The starting design was an antibody Fv modelled against a DUF6894 domain-containing protein from an unclassified Bosea. It engaged the target through VH, with CDR-H1 lying along a strand and CDR-H2 and CDR-H3 resting largely against a helical surface. All structures and binding outcomes described here were predicted computationally, not measured.

Target sequence, possibly one domain of the protein: MPLYRFAVTDGQHLDRTDAIELSSETVAVKEAHRALAELIADLPNGARAELRISVENETGEAIYQAQLTFRGEAIFAGREKDGETKL

Starting design: VH: QVQLVQSGAEVKKPGSSVKVSCKASGGGYLMYAISWVRQAPGQGLEYLGEVKPFSGKTNYNKKFKGRVTITADKSTSTAYMELSSLRSEDTAVYYCARDEALENLGSPEFEYWGQGTMVTVSS VL: DVVMTQSPLSLPVTLGQPASISCRSSQSLLDSDGDNYLNWFQQRPGQSPRRLIYKASTLDSGVPDRFSGSGSGTDFTLKISRVEAEDVGVYYCMQTLQFPYTFGQGTKLEIK

A model of the two together, with the target as the first chain:
Amino acid sequence: MPLYRFAVTDGQHLDRTDAIELSSETVAVKEAHRALAELIADLPNGARAELRISVENETGEAIYQAQLTFRGEAIFAGREKDGETKL
Amino acid sequence: QVQLVQSGAEVKKPGSSVKVSCKASGGGYLMYAISWVRQAPGQGLEYLGEVKPFSGKTNYNKKFKGRVTITADKSTSTAYMELSSLRSEDTAVYYCARDEALENLGSPEFEYWGQGTMVTVSS
Amino acid sequence: DVVMTQSPLSLPVTLGQPASISCRSSQSLLDSDGDNYLNWFQQRPGQSPRRLIYKASTLDSGVPDRFSGSGSGTDFTLKISRVEAEDVGVYYCMQTLQFPYTFGQGTKLEIK
Repeated sequence: MPLYRFAVTDGQHLDRTDAIELSSETVAVKEAHRALAELIADLPNGARAELRISVENETGEAIYQAQLTFRGEAIFAGREKDGETKL
Repeated sequence: QVQLVQSGAEVKKPGSSVKVSCKASGGGYLMYAISWVRQAPGQGLEYLGEVKPFSGKTNYNKKFKGRVTITADKSTSTAYMELSSLRSEDTAVYYCARDEALENLGSPEFEYWGQGTMVTVSS
Repeated sequence: DVVMTQSPLSLPVTLGQPASISCRSSQSLLDSDGDNYLNWFQQRPGQSPRRLIYKASTLDSGVPDRFSGSGSGTDFTLKISRVEAEDVGVYYCMQTLQFPYTFGQGTKLEIK
């Protein structure tokens, strides 16, 4: 069964998984994309993130990498009233 | 090598608060959650809640909601658990442990534990 | 919350003999991925918990092979094929399928 490792960085921190049994390189790539999406899903409003993930094979060779740049912001329609109303 | 090192023992009076730290080293901080578990003297283990350090997202056991606050500081790789309005029944050893933050690539569940922090609540 | 019930709560065993600890959950721990989210921990006197087994039956690295885990769904078993003096301590099962995570009451293993 093929083993893969995943390395994730935000430029300041580097996380590397233990070896994980996955059925194929194609599955490993899909898991890398899913991991990036999960990391940003819980970010607070107005967050920015730059993330990179690398997929490594059994010999430690990087076989795939992906980078995600995330920038979110709230958009408010213009409001005329003098006093502010919060929700 | 992953290592979780906790702050030292504390003695507190009822009604006060305690803040326990858990510094992670030798491992990542992006893909994992830090969980807190306690054990009263001679008793079993009880789960308090978790924080995901990358996002700051928390989940609390509702038994402790309103009294427990769990935070993380990415710059120091340190998680904190604060318990307020202390009672004598909060006397326990408090452990931090590493858990998964991601559904499919998370670390092995609760493989790494801190050494424990004794918190004694007495008048 | 998922209730975890261990039996026995006290387990005196003769050195070299087998030991068996049962853990039952109030809800199935078998996820759609085919894994059971059930862990076993050992806590020696004065120490932090140490994970022995995860996903019901996978032995952790560095754990002696005299330890084994079995079961699925709601019924799980930890077995020690030949109890040694170093096995004294309290054993906990823990489910990690549904938040909040919950532990069994613990089983205290003693040499008689």

Numbering is sequential along each chain, and residues without a VH or VL label belong to the target. VH Leu30 and VH Met31 covered Val8 and made backbone hydrogen bonds to Asp15. VH Phe54 sat against Leu39, Leu43 and Leu51, while VH Lys52 and VH Lys57 formed salt bridges with Asp42. In CDR-H3, VH Leu102 met Glu38 and Leu39, and VH Leu105 met Phe6, Glu31 and Ala35. VH Glu103 lay near Glu38, and VH Glu111 near Asp18. A script chose the substitutions, and each mutant was built on and compared with the best design so far, the incumbent.

## VH L30I and Y32R

The CDR-H1 substitutions VH L30I and Y32R were favored by the calculation. VH Ile30 kept the leucine's contacts and also reached target Leu39, suggesting a better fit between strand and helix. VH Arg32 only grazed Asp15, although its charge may have suited this acidic region. Their contributions could not be separated, and both were carried forward.

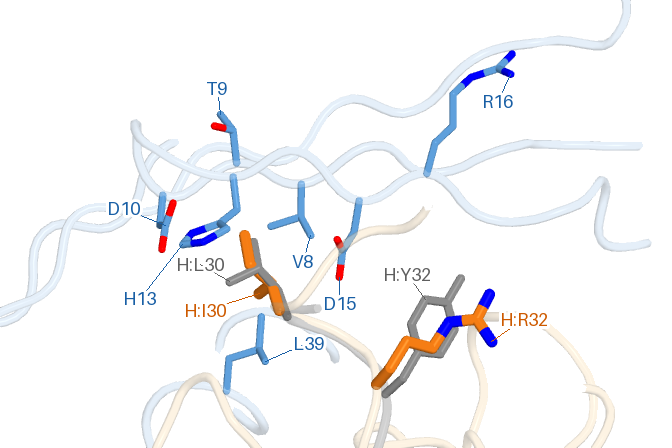
VH L30I and Y32R near target Val8, Asp15 and Leu39, with old side chains in gray, new ones in orange and target residues in blue. These views use one predicted model apiece and draw its polar contacts as dashes; the text counts only contacts that most of the models share.

## VH E103K and VL F99L

Predicted affinity decreased with VH E103K and VL F99L, and the incumbent was retained. The lysine removed a like charge near target Glu38, but neither new residue made a lasting contact. The pose shifted, and VH Ile30 left Val8 and Thr9, a loss that may have outweighed any electrostatic relief.

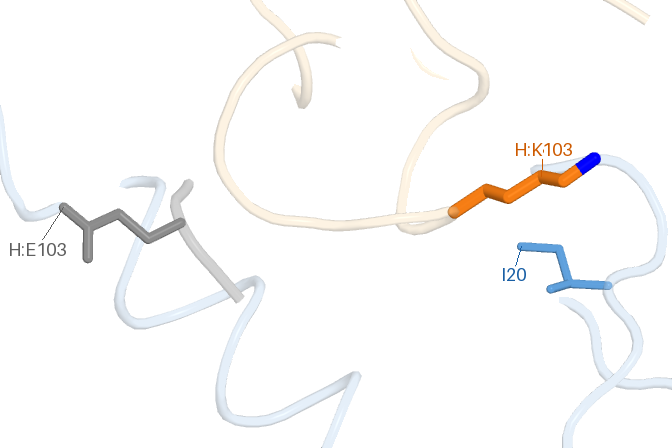
VH E103K with target Ile20, the old binder superimposed on the new pose.

## VH L102Y and L105I

The mutant carrying VH L102Y and L105I ranked lower than the incumbent. In CDR-H3, VH Tyr102 kept target Glu38 and Leu39 but lost Ala35, while VH Ile105 exchanged Ile20 for Glu31. The two leucines probably matched this nonpolar surface better in shape.

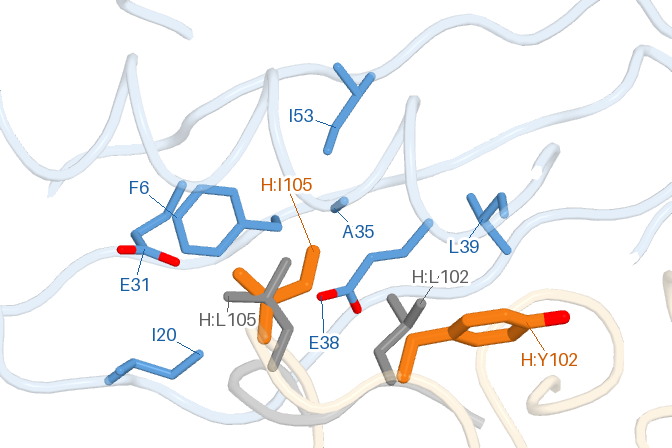
VH L102Y and L105I against target Phe6, Ile20, Ala35, Glu38 and Leu39.

## VH D99G, E100S and E103K

Computed binding went up with VH D99G, E100S and E103K, and this mutant became the incumbent. VH Lys103 replaced a like-charge approach to target Glu38 with a backbone hydrogen bond; the other two positions had no stable contact before or after. Elsewhere, VH Arg32 gained a salt bridge with Asp15, and VH Tyr29 traded its bond to Asp15 for hydrogen bonds to Asp10 and His13. Removing three carboxylates from CDR-H3 plausibly eased its approach to an acidic surface, but VH E103K, also present in an earlier disfavored mutant, could not be credited alone.

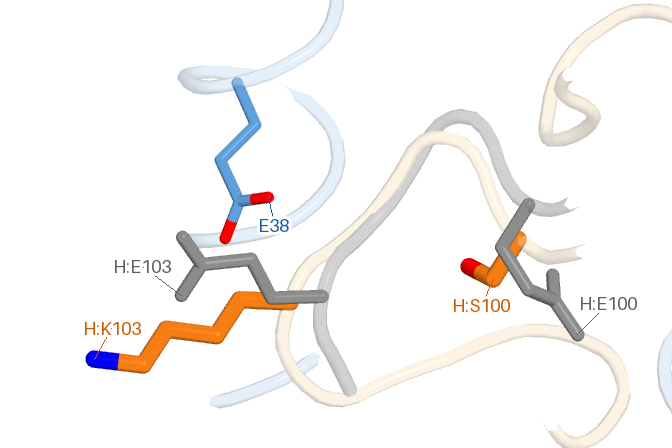
VH E103K and E100S with target Glu38.

## VH F54H and K103H

VH F54H with K103H was strongly disfavored by the calculation. In CDR-H2, VH His54 hydrogen-bonded to the backbone of target Leu39 but lost Leu43, and VH His103 gave up the bond to Glu38. A smaller, polar ring was probably a poor replacement for phenylalanine among three leucines.

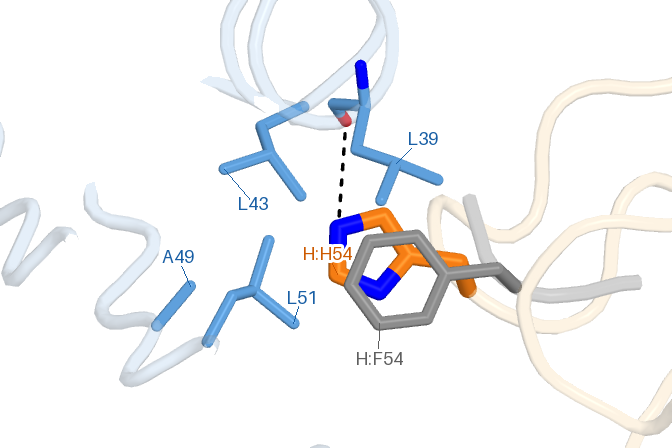
VH F54H among target Leu39, Leu43, Ala49 and Leu51.

## VH L105M and E111Y

The CDR-H3 pair VH L105M and E111Y was computed to be unfavorable. VH Met105 gained target Ala35 but lost Ile20, which isoleucine had also lost. VH Tyr111 removed the negative charge near Asp18 without forming a contact. Altered packing, or the lost bond between VH Tyr29 and Asp10, may have outweighed that relief.

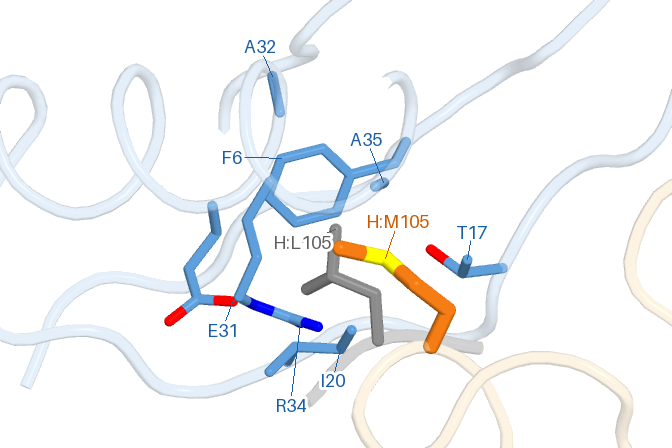
VH L105M beside target Phe6, Ile20, Glu31 and Ala35.

## VH M31Y and K57H

With VH M31Y and K57H, predicted affinity decreased sharply. VH Tyr31 reached target Leu39 and bonded to the Val8 backbone, but lost Arg16, Thr17 and the backbone bond to Asp15. VH His57 still touched Asp42, without the salt bridge. The pose moved, suggesting that a rigid ring could not follow the strand as flexible methionine had.

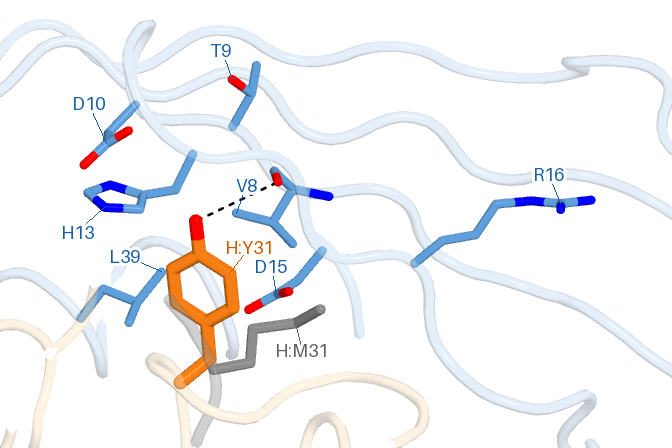
VH M31Y near target Val8, Asp15, Arg16 and Leu39.

## VH Y29H, I30V and S55G

The triple mutant VH Y29H, I30V and S55G ranked far lower. VH His29 lost the hydrogen bonds to target Asp10 and His13, VH Val30 no longer reached Thr9, Asp10 or Leu39, and VH Gly55 merely skimmed Asp42 and Leu43. Each side chain had shrunk, which probably loosened the fit of both CDR-H1 and CDR-H2.

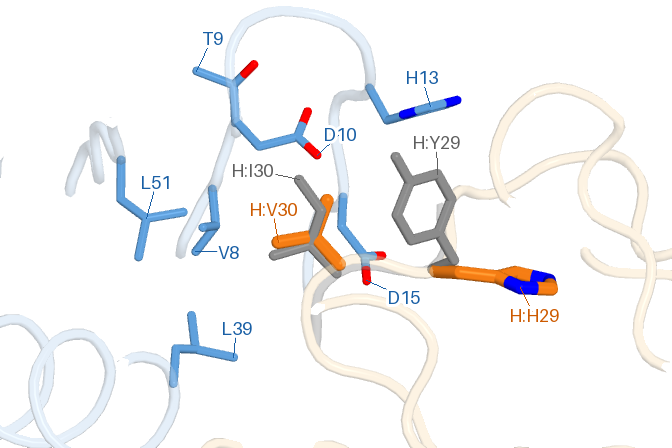
VH I30V and Y29H near target Val8, Asp10, His13 and Leu39.

## VH I30L and L102F

Computed binding went down steeply for VH I30L and L102F. In a shifted pose, the restored VH Leu30 touched only target His13 and Asp15, while VH Phe102 left Glu38 and Leu39 for Phe6, Thr17 and Ile20. Because VH Leu30 had reached Val8 in the starting design, the new ring may have driven the displacement, although this was not tested separately.

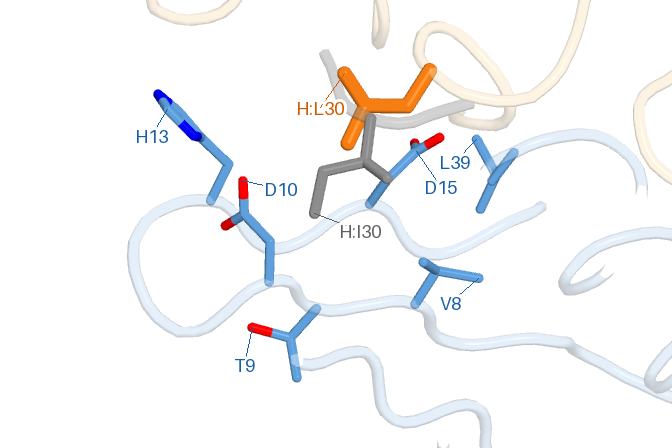
VH I30L with target Val8, His13, Asp15 and Leu39.

## VH S107L and E111M

Predicted affinity increased with VH S107L and E111M, and both entered the incumbent. VH Leu107 rested against target Thr17, where serine had made no persistent contact, and VH Met111 removed the like charge near Asp18 without itself engaging the target. VH Asn104 switched its hydrogen bond from Glu31 to Glu38. Added packing and reduced repulsion could each have contributed.

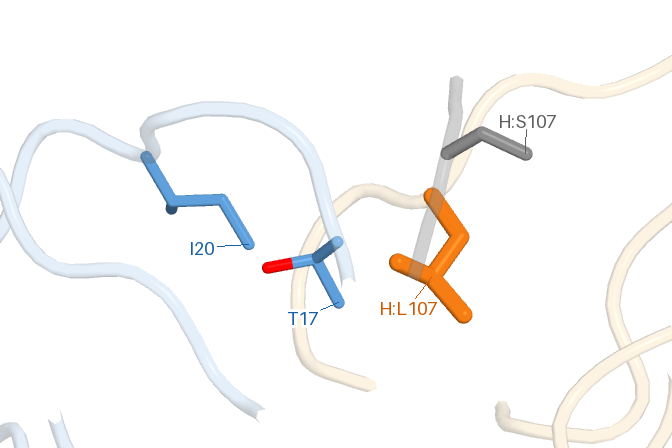
VH S107L beside target Thr17 and Ile20.

## VH K52N and N104D

The calculation strongly disfavored VH K52N with N104D. VH Asn52 lost the salt bridge to target Asp42, and VH Asp104 placed a carboxylate beside Glu38, the asparagine's former hydrogen-bond partner. Both substitutions made the binder more negative opposite acidic helical residues, a likely source of the penalty.

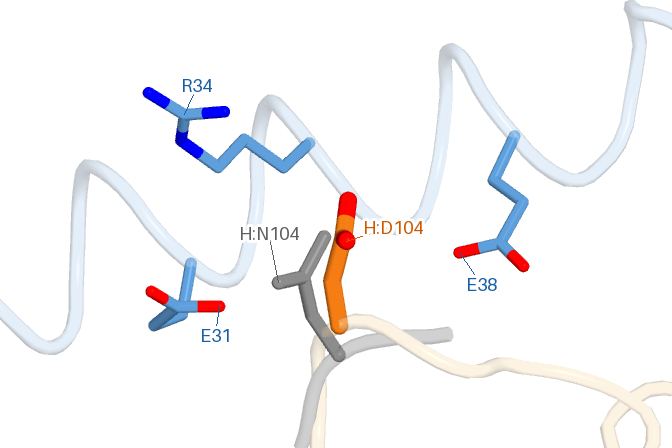
VH N104D facing target Glu31, Arg34 and Glu38.

## VH G28V and I30Q

Together, VH G28V and I30Q were computed to be highly unfavorable. VH Val28 made closer contact with target Leu14 and Asp15 than glycine had. VH Gln30, however, touched only His13, losing the isoleucine's packing and its backbone bond to Asp15. A polar amide appeared ill suited to the site between Val8 and Leu39.

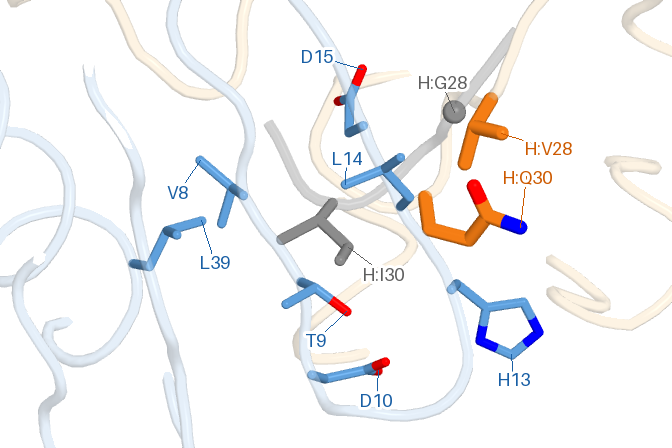
VH I30Q and G28V near target Val8, His13, Leu14 and Asp15.

## VH I30L, F54Y and S55K

Combining VH I30L, F54Y and S55K gave a mutant that ranked much lower. VH Leu30 retained only target Asp15, VH Tyr54 lost Leu43, and VH Lys55 lost Asp42 despite its complementary charge. Even conservative replacements seemed able to disturb the packing, though the cost could not be assigned to any one.

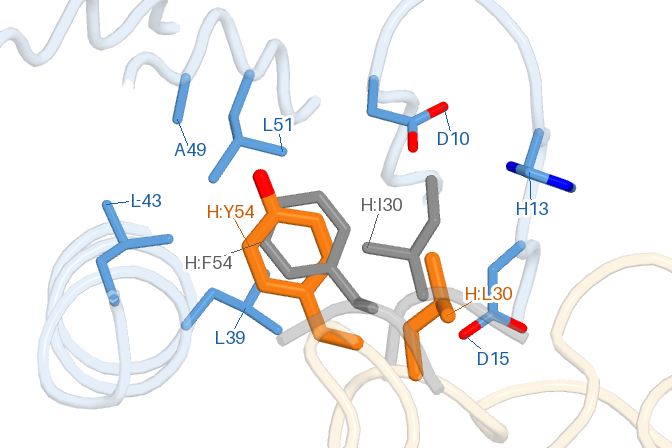
VH I30L and F54Y with target Asp15, Leu39, Leu43 and Leu51.

## VH G28L, R32Y and L102Y

A large decrease in predicted affinity followed VH G28L, R32Y and L102Y. VH Leu28 only brushed target Asp15. VH Tyr32 lay against Thr17 but forfeited the arginine's salt bridge to Asp15 and hydrogen bond to the Arg16 backbone, and VH Tyr102 again lost Ala35. The added bulk apparently did not compensate for these interactions.

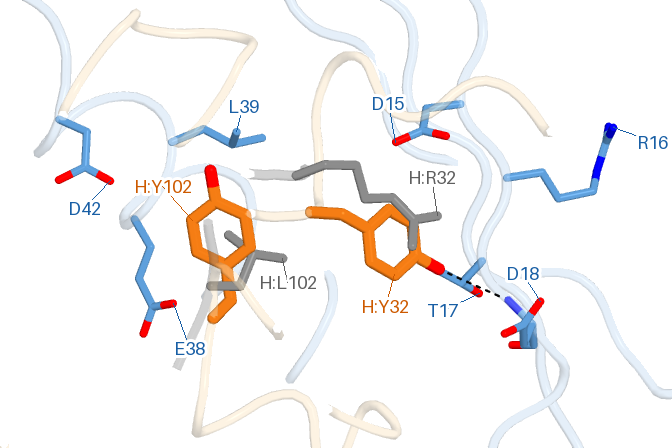
VH L102Y and R32Y near target Asp15, Arg16, Thr17, Glu38 and Leu39.

## VH L102H and L105N

VH L102H and L105N sent computed binding down markedly. VH His102 gained a hydrogen bond to target Glu38 but lost Ala35, while VH Asn105 withdrew from Phe6 and Glu31 and scarcely reached Ile20. Polar side chains probably left this hydrophobic patch poorly covered.

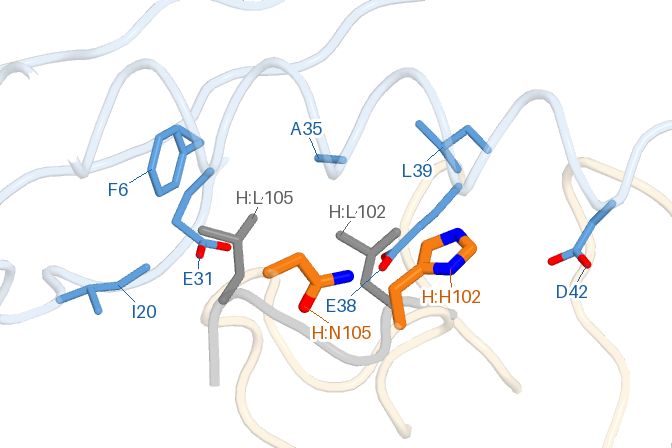
VH L102H and L105N against target Phe6, Ile20, Ala35 and Glu38.

## VH Y29H and A101Y

The mutant with VH Y29H and A101Y was heavily disfavored by the calculation. VH Tyr101 reached target Leu39, whereas alanine had only grazed Asp42, but VH His29 lost both packing and hydrogen bonding with His13. Both mutants containing VH Y29H ranked far lower, suggesting a role for the tyrosine, although neither isolated it.

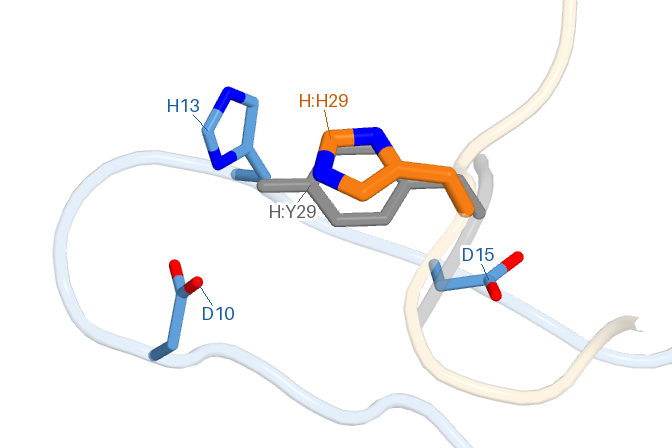
VH Y29H beside target Asp10, His13 and Asp15.

## VH R32Y and F54Y

Computed binding went down with VH R32Y and F54Y. VH Tyr32 lost the salt bridge to target Asp15 and the bond to Arg16, while VH Tyr54 exchanged Leu39 for Asp10. New backbone hydrogen bonds elsewhere, to Asp15 and Glu38, may have softened the penalty.

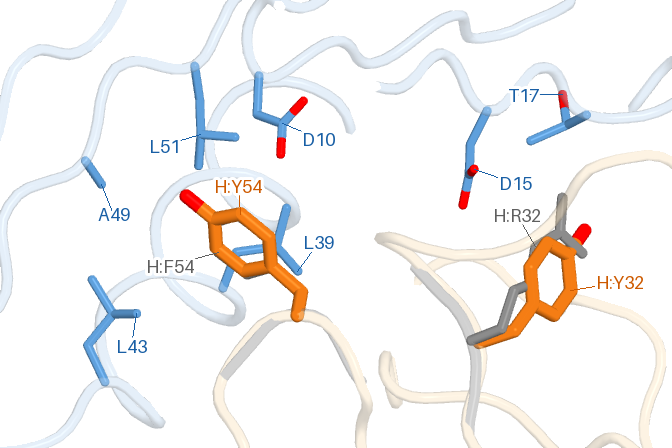
VH F54Y and R32Y with target Asp10, Asp15, Leu39, Leu43 and Leu51.

## VH M31W and S55R

VH M31W with S55R ranked far below the incumbent. VH Trp31 spread onto target Thr9, Asp10, Leu39 and Leu51 but lost Thr17 and the backbone bond to Asp15. VH Arg55 left Asp42 for Pro44 and the Arg48 backbone. The pose shifted and VH Ile30 lost Val8 and Thr9, suggesting that the large ring gained contacts at its neighbor's expense.

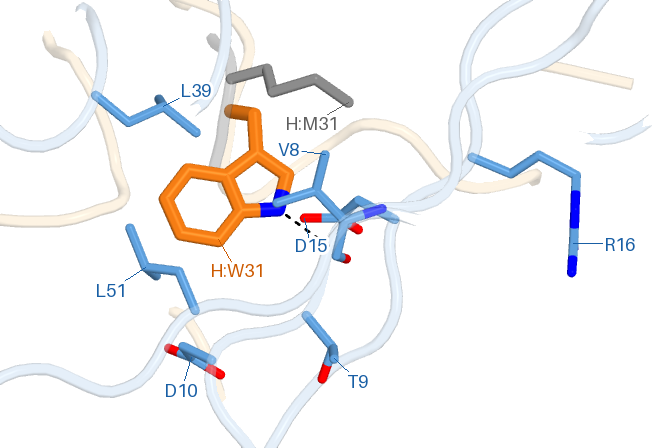
VH M31W among target Val8, Thr9, Asp10, Asp15, Leu39 and Leu51.

## The final design and the target's preferences

The best design overall was the incumbent established by VH S107L and E111M, which also carried VH L30I, Y32R, D99G, E100S and E103K. It ranked far higher than the starting design, and its interface was predicted with confidence.

Final design: VH: QVQLVQSGAEVKKPGSSVKVSCKASGGGYIMRAISWVRQAPGQGLEYLGEVKPFSGKTNYNKKFKGRVTITADKSTSTAYMELSSLRSEDTAVYYCARGSALKNLGLPEFMYWGQGTMVTVSS VL: DVVMTQSPLSLPVTLGQPASISCRSSQSLLDSDGDNYLNWFQQRPGQSPRRLIYKASTLDSGVPDRFSGSGSGTDFTLKISRVEAEDVGVYYCMQTLQFPYTFGQGTKLEIK

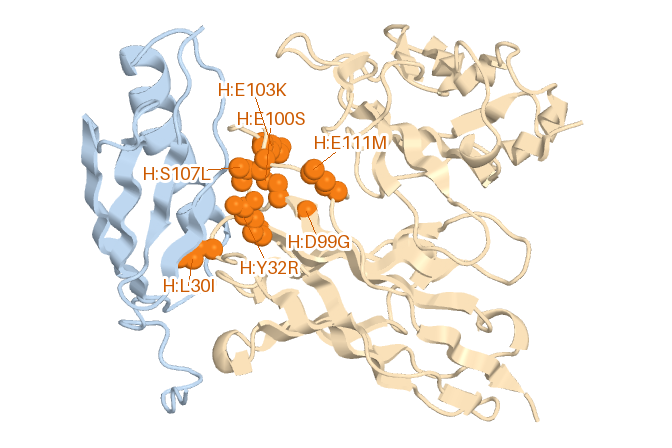
The final complex, with the target in pale blue, the binder in pale orange and side chains that differ from the start as orange spheres.

The predictions favored closely fitted hydrophobic side chains surrounded by polar or positive ones, although every substitution was tested alongside others and preferences at single positions remain inferences. Along the strand, they favored VH Ile30 and flexible VH Met31, both covering target Val8 and making backbone bonds to Asp15, flanked by VH Tyr29 at His13 and cationic VH Arg32 at Asp15. The nonpolar patches were best served by VH Phe54 among Leu39, Leu43 and Leu51, VH Leu102 at Ala35 and Leu39, and VH Leu105 at Phe6 and Ile20, with VH Leu107 extending to Thr17. Near Asp42, the preferred residues were VH Lys52, VH Lys57 and the small VH Ser55, while VH Lys103 and VH Asn104 supplied hydrogen bonds to Glu38.

The calculations argued against acidic CDR-H3 residues near Glu38 and Asp18, polar replacements at the hydrophobic positions, and aromatic rings at VH positions 31 and 102. New contacts generally did not raise predicted affinity when they came at the cost of this core.